Mutating a minibinder against a Novosphingobium NTF2 family protein

The target was a nuclear transport factor 2 family protein from an unclassified Novosphingobium, possibly a single domain of it. Its binding site combined an exposed strand edge with a largely hydrophobic surface formed by neighbouring helices and strands.

Target sequence: MQDAYEIQQVINTYSQAASIGDWDRAVGTYLPDGVWAIPHLGMTLDGAEAIRAALVQFMDTMDYVLQLNTPALVTVTGDTARATSSIRESGKTKGKLQAFEYLGMYEDELVRTAQGWRFSERVFRGIGTSHFPMESGEAH

Starting 64-residue binder: PKKIRFDLEILSATIDGHESDDPPFFRFLLLVLNYLEENADDLSEEERELYSELKDFIKDYLSN

The two are predicted to dock like this:
């Protein structure tokens, strides 16, 4: 169970870092040659550097985003692991009074390194999206 | 070496199946558009067709 806890922390680290724009920390959860695949869009990003560049570009389209993840189902086999979790991503489109939600599943492969567990691959499978108008941003 | 790999058939079908005002997909499609623009001199005919479709899709999105 210690490995499953550490793997959950890697997943939590990615989601939280991505939500606050800490791209170095988010990408740091991947191996340098880690892969981010999005099969329903036919897309694959090879390497942490490409993943980082994509995350930066995504933030340029949004005022904010929040990524929430569930507890993961983890299977550890020696120095490799697989984990599956659900994700809800909510955000606001820059320049529009429009919010969105993106629901999906991550299927993750991880390897144990000297620095801890790292993603060798994350596969995002989209479940559904919605968008809706917002009132102008007000502090409460 | 390529940093972004994509399946042209799946991506084209995805564009055909989505509304122009779908923000979660817009950012991914914009990523592909920017990649195709950066490699404009080396596009296959299929990639040029995808590029044209993406430009129209994103133009419609930005008009809303």
């Amino acid at each position: 169970m210690q490995d499953a806890y550490e793997i959950q922390q890697v997943i939590n680290t990615y989601s939280q870092a991505a939500s606050i724009g800490d791209w170095d920390r988010a990408v740091g959860t991947y191996l340098p040659d880690g892969v981010w695949a999005i099969p329903h869009l036919g897309m694959t990003l090879d390497g942490a550097e490409a993943i980082r560049a994509a995350l930066v570009q995504f933030m340029d389209t949004m005022d904010y985003v929040l990524q929430l993840n569930t507890p993961a189902l983890v299977t550890v086999t020696g120095d490799t692991a697989r984990a599956t979790s659900s994700i809800r991503e909510s955000g606001k489109t820059k320049g529009k009074l429009q919010a969105f939600e993106y629901l999906g599943m991550y299927e993750d492969e991880l390897v144990r390194t000297a620095q801890g567990w790292r993603f060798s691959e994350r596969v995002f499978r989209g479940i559904g999206t919605s968008h809706f108008p917002m009132e102008s941003g007000e502090a409460h | 070496p390529k940093k972004i790999r994509f399946d042209l058939e799946i991506l084209s079908a995805t564009i055909d199946g989505h509304e122009s005002d779908d923000p979660p997909f817009f950012r991914f499609l914009l990523l592909v558009l920017n990649y195709l623009e950066e490699n404009a001199d080396d596009l296959s005919e299929e990639e040029r067709e995808l590029y044209s479709e993406l430009k129209d899709f994103i133009k419609d999105y930005l008009s809303n």

All structures and outcomes here were computed, and none was tested experimentally.

In the starting model, the binder's first strand paired with target G42, T44 and D46 through backbone hydrogen bonds. Its first helix rested against target L41, and its second lay across the surface around target M43, F58 and Y102. Each candidate was made from, and compared with, the best design up to that point, called the parent sequence. Mutations always refer to binder residues.

The first candidate was L31->V, in the second helix, where the leucine had rested against target M43, A54 and F58. The mutation appeared to help predicted binding, and the candidate became the parent sequence. Valine kept target A54 and F58 and exchanged M43 for Q57, while binder D21 gained a hydrogen bond to target Q98. A shorter hydrophobic side chain may have let the two helices sit together more comfortably.

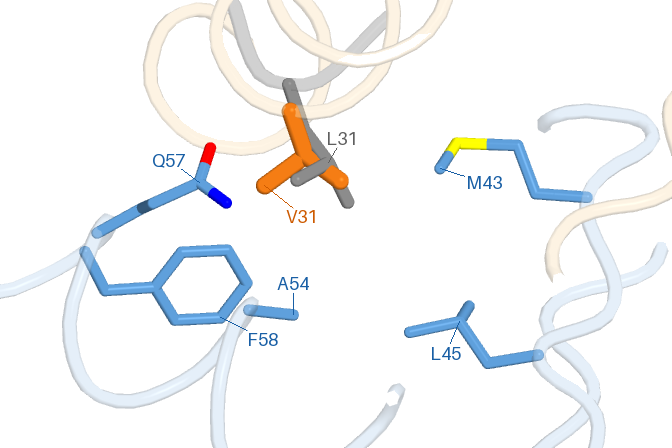
L31->V beside target M43, A54, Q57 and F58, with the old side chain in gray, the new one in orange and target residues in blue. Each close-up shows one of several predicted models, with close polar atoms joined by dashes; the text counts only contacts that most of the models share.

Next came D7->Q with F28->M. D7, in the strand, had made a backbone hydrogen bond with target G42. F28, in the second helix, had nestled among target I38, L41, M43, F58 and Y102. I read the prediction as a large loss for binding, and kept the parent sequence. The binder could not be placed reliably, so there were no new contacts to interpret. Removing an aromatic ring from a hydrophobic pocket was a plausible cause, but the two mutations could not be separated.

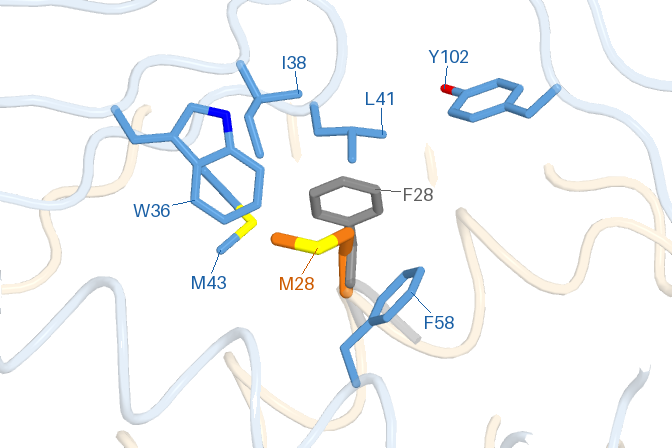
F28->M with target I38, L41, M43, F58 and Y102.

P24->V was paired with N64->Q. P24, near the start of the second helix, had lain against target F100, Y102 and T129, while the terminal N64 only grazed target K96. Against the parent sequence, this variant was predicted to bind tighter, and both mutations were carried forward. Each new residue kept its predecessor's partners, and binder F6 regained a contact with target M43. Valine may have fitted the aromatic patch better or freed the backbone, though neither mutation was tried alone.

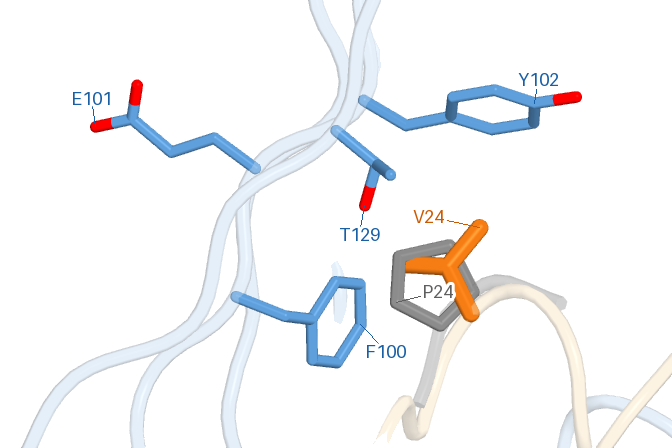
P24->V with target F100, Y102 and T129.

R27->W and F28->L changed neighbours in the second helix. R27 had leaned on target F58 and T61 and formed a salt bridge with target E89, while F28 occupied its hydrophobic pocket. Predicted affinity was greatly diminished, so the pair was dropped. Tryptophan reached target W36, A54 and F58 and hydrogen-bonded to the A54 backbone, but the salt bridge was gone. Leucine retained only target L41. The added bulk at 27 apparently did not make up for the lost charge and the poorly filled pocket.

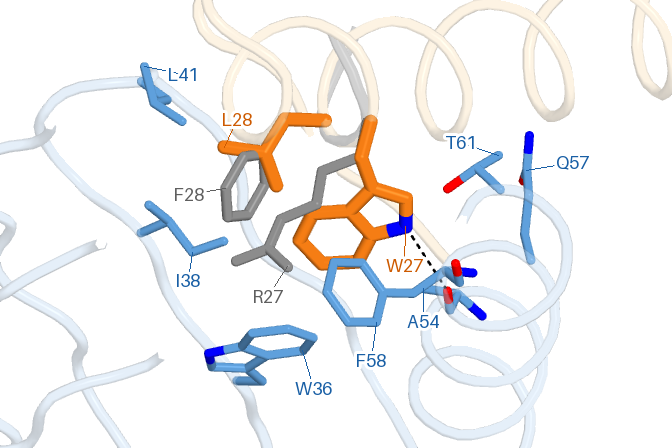
R27->W and F28->L with target W36, I38, L41, A54 and F58.

I4->L altered a strand residue that had only skimmed target T44 and L45. On this prediction, binding would be essentially no different, and the parent sequence stayed. Leucine settled against target L45, while binder D21 lost its hydrogen bond to target H131. Either hydrophobic isomer seemed adequate here.

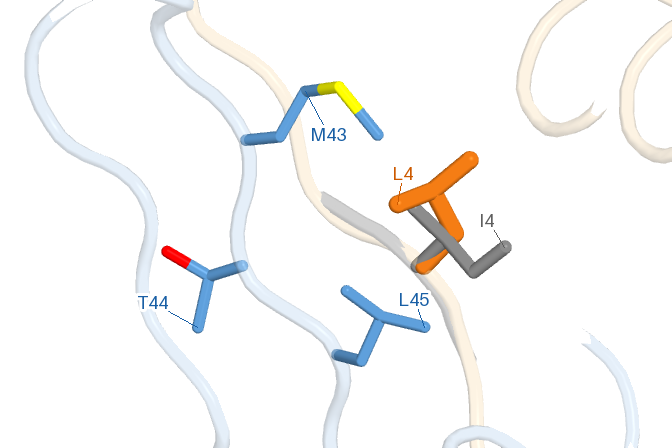
I4->L with target M43, T44 and L45.

R27->H changed only the arginine that lay along target F58 and T61 and paired with E89. With it, modelled binding came out far weaker than for the parent sequence, and it was rejected. Histidine contacted target F58, T61 and M62 and hydrogen-bonded to T61, but made no salt bridge. Binder F28 also lost touch with target Y102. As with tryptophan, the inference was that a ring could not replace a long, positive side chain that reached E89.

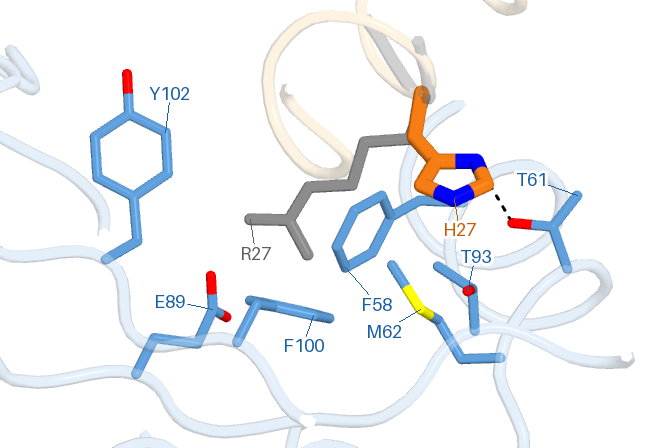
R27->H with target F58, T61, M62 and E89.

F28->L was then combined with V32->K, one helical turn along. F28 had sat in the pocket lined by target I38, L41, M43, F58 and Y102, and V32 had covered target M43. The pair seemed to hurt predicted binding severely and was not kept. No dependable binding arrangement emerged. Shrinking the pocket residue and placing a charge beside a methionine could both have been costly, and their shares were unknown.

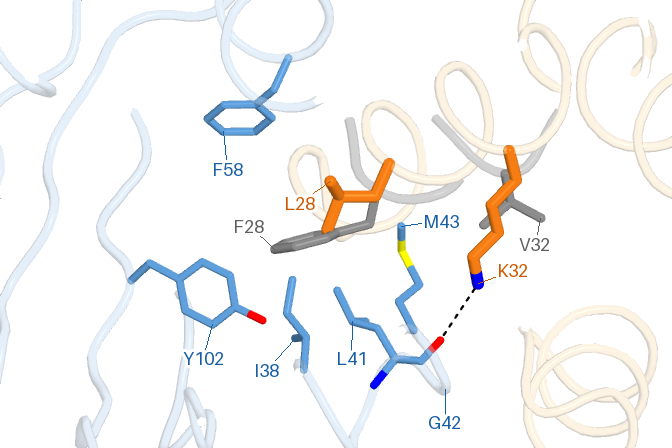
F28->L and V32->K with target I38, L41, M43, F58 and Y102.

K2->F replaced a lysine just ahead of the strand, in marginal contact with target D46. As I saw it, the mutation was a non-event for predicted binding, so the parent sequence stood. Phenylalanine was just as distant from D46, and binder D21 lost its hydrogen bond to target H131. The ring probably found nothing to bury itself against.

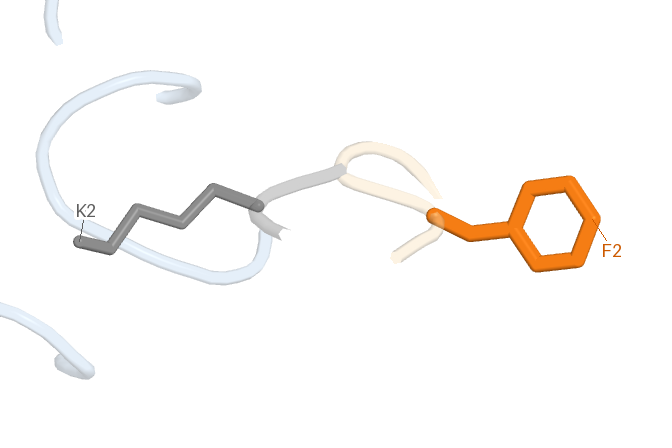
K2->F with the old binder laid onto the new pose and no target residue close enough to be drawn.

I4->T was tried with N34->L. I4 had lightly brushed target T44 and L45, and N34, in the second helix, had hydrogen-bonded to target Q57. This variant was predicted to bind more weakly than the parent sequence and was set aside. Threonine lay against target L45, and both L34 and binder L30 touched target Q57. Leucine's side chain cannot hydrogen-bond, which may have mattered, but the more polar residue at 4 could also have contributed.

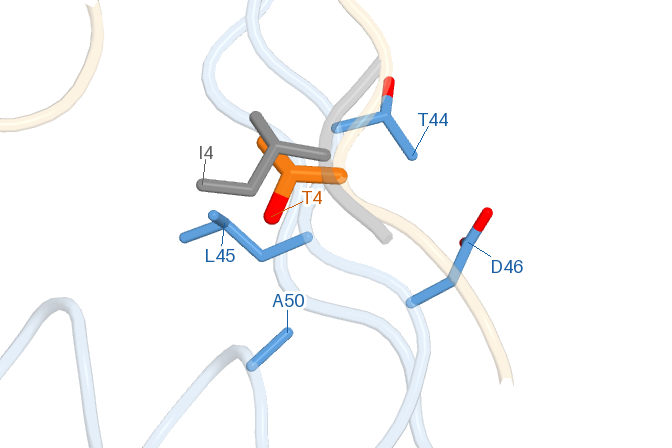
I4->T with target T44, L45 and D46.

K2->R was another substitution of the lysine at the fringe of target D46. Computed affinity improved, and this candidate became the parent sequence. Arginine still scarcely reached D46, and no contacts changed elsewhere, so they did not explain the gain. Longer-range attraction to the acidic residues nearby was possible, although giving up the charge for phenylalanine had made little difference.

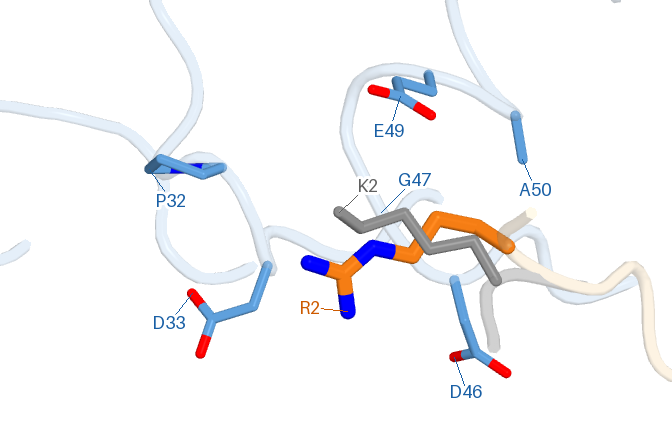
K2->R with target D33, D46 and E49.

R5->E with R27->H replaced arginines in the strand and the second helix. R5 had contacted target T44, sharing a backbone hydrogen bond with it, and formed a salt bridge with target D46. R27 had met target F58, T61 and E89. The prediction was that these mutations would make binding much weaker, and neither was adopted. The model gave no trustworthy placement. R27->H had already been very costly alone, so this result said little about position 5.

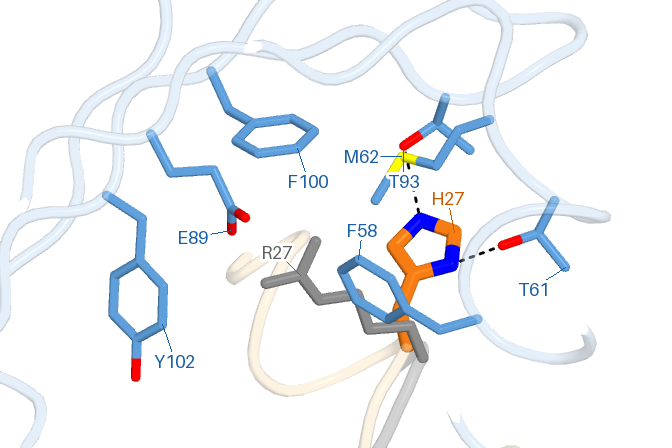
R27->H with target F58, T61, E89 and Y102.

F25->K changed a second-helix residue that had rested on target L41. Binding came out weaker in the prediction, and the parent sequence was retained. Lysine hardly touched L41. Binder K3 gained a salt bridge with target E49, but the hydrogen bonds from binder T14 to the target H40 backbone and from binder D22 to target T129 disappeared. A flexible, charged side chain probably covered the leucine less well than an aromatic ring.

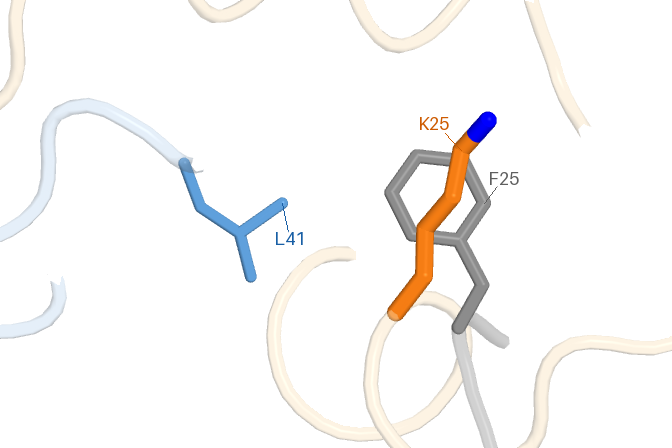
F25->K beside target L41.

N34->S shortened the residue that hydrogen-bonded to target Q57. This seemed to hurt predicted binding, and the mutation was discarded. Serine still made the hydrogen bond, while binder F26 lost contact with target T61. The contacts gave no clear explanation, though the shorter reach may have shifted the helix. Keeping a bond to Q57 was apparently not sufficient.

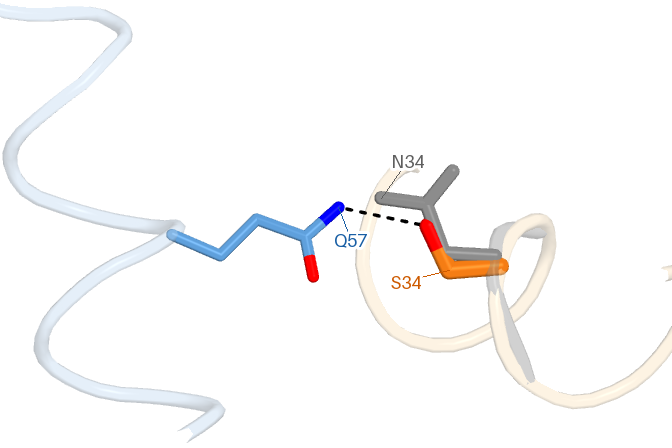
N34->S beside target Q57.

P23->Y replaced the proline that began the second helix and lay against target H131. I took the prediction as a loss for binding, and left the parent sequence in place. Tyrosine reached target T61, M62, T93 and F100 and hydrogen-bonded to T61. However, binder D21 and D22 lost their hydrogen bonds to target H131 and T129. The bulky ring may have won its contacts by displacing the preceding loop.

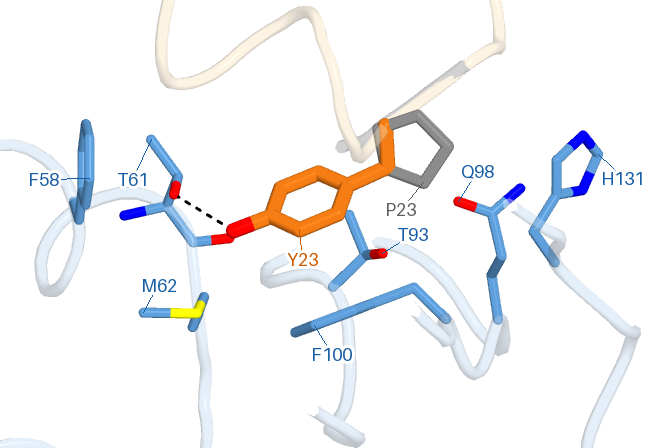
P23->Y with target T61, M62, T93, F100 and H131.

T14->V came with D21->G. T14, in the first helix, had hydrogen-bonded to the backbone of target H40, and the backbone of loop residue D21 had bonded to target H131. Variant and parent sequence were predicted to bind about the same, so nothing was carried forward. Valine leaned on target L41, glycine only skirted target Q98 and H131, and binder D22 and P23 picked up contacts with those two residues, D22 with H131 and P23 with Q98. The new packing may have offset the lost hydrogen bonds.

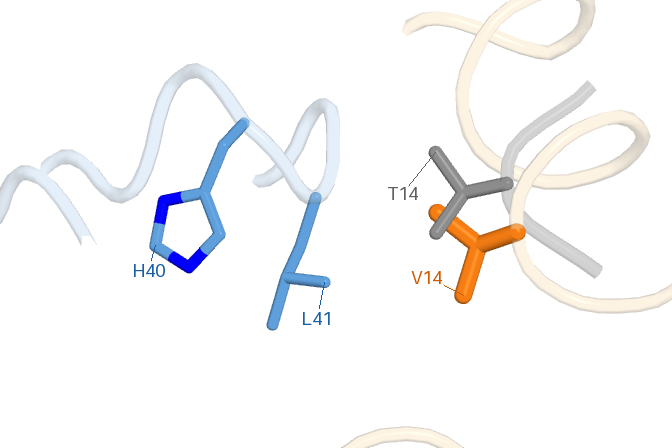
T14->V with target H40 and L41.

R2->Y and R5->K were made together. R2 had been at the edge of contact with target D46, while R5 had held target T44 and the D46 salt bridge. Modelled affinity fell sharply, and the parent sequence remained. Tyrosine touched target A53, and lysine kept both the backbone bond and the salt bridge. Farther away, binder D22, P23 and V24 lost contacts with target T129, H131 and F100, respectively. The binder may have shifted, but the local contacts did not account for so large a drop.

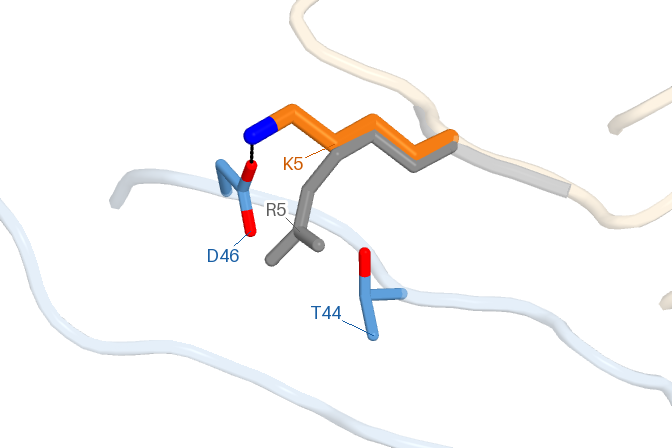
R5->K with target T44 and D46.

K3->D was combined with L11->V. K3, in the strand, had made a backbone hydrogen bond with target D46, and L11, in the first helix, had just brushed target L41. On this prediction the pair would make binding far weaker, so it was not taken up. Both local contacts survived, but binder V24 lost target F100 and T129, and binder D22 lost its bond to T129. Repulsion between the new aspartate and target D46 was plausible, as was looser packing within the binder around the smaller valine.

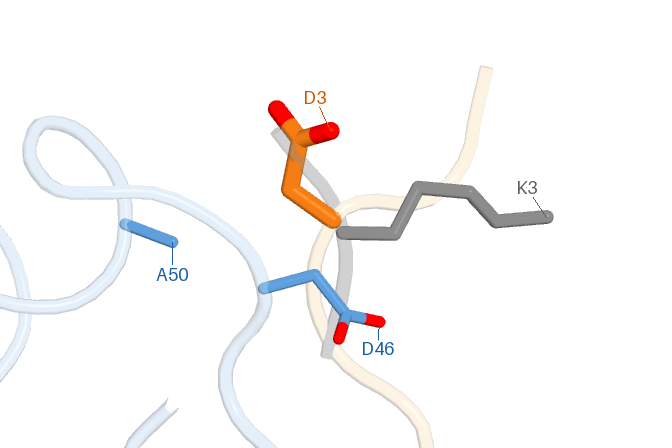
K3->D with target D46 and A50.

R5->E on its own reversed the charge of the residue that lay against target T44 and paired with D46. With this mutation, predicted binding came out weaker than for the parent sequence, which was kept. Glutamate preserved the backbone hydrogen bond to T44 but lost the packing against it and the salt bridge. The strands still paired, so the cost probably came from the side chain, now a negative charge beside an aspartate.

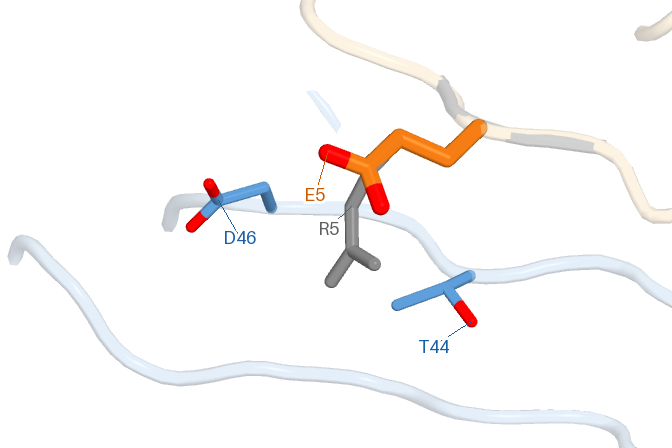
R5->E with target T44 and D46.

The best design overall was the candidate that introduced K2->R, which also carried L31->V, P24->V and N64->Q. It was predicted to bind far better than the starting design, with a confidently modelled interface.

Final sequence: PRKIRFDLEILSATIDGHESDDPVFFRFLLVVLNYLEENADDLSEEERELYSELKDFIKDYLSQ

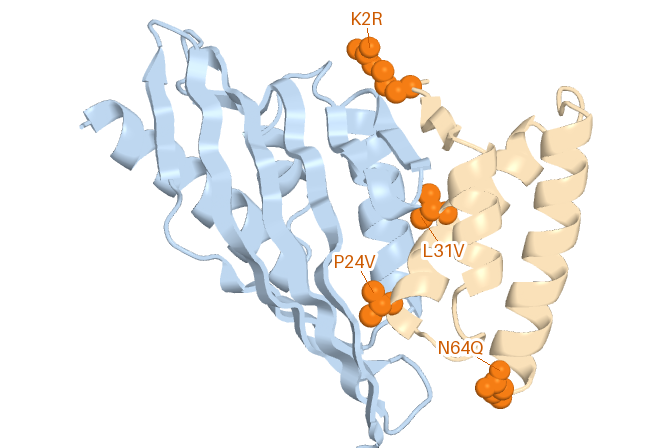
The whole final complex, with the target in pale blue, the binder in pale orange and side chains that differ from the start as orange spheres.

The predictions favored a binder that paired a strand with target G42, T44 and D46 and laid a helix over the adjoining hydrophobic surface. Along the strand, they favored arginine at binder position 5 to meet target D46. Arginine was also preferred at 2, for unclear reasons, while position 4 accepted isoleucine or leucine. Acidic residues at 3 and 5 looked best avoided, although only 5 was tested alone.

On the helix, the predictions favored arginine at binder position 27 to reach target E89, and phenylalanine at 28 among target I38, L41, M43, F58 and Y102. Every candidate that replaced either did much worse, though 28 was never changed alone. They also favored phenylalanine at 25 over target L41, a compact valine at 31 against target A54 and F58, and asparagine at 34 facing target Q57. Valine at 24, against target F100 and Y102, and at 32, over target M43, was supported only by paired mutations. The things to avoid were a ring at 27, a bulky replacement for P23 and lysine on the hydrophobic face. Extra contacts were no guarantee of better predicted binding when they came at the expense of existing ones.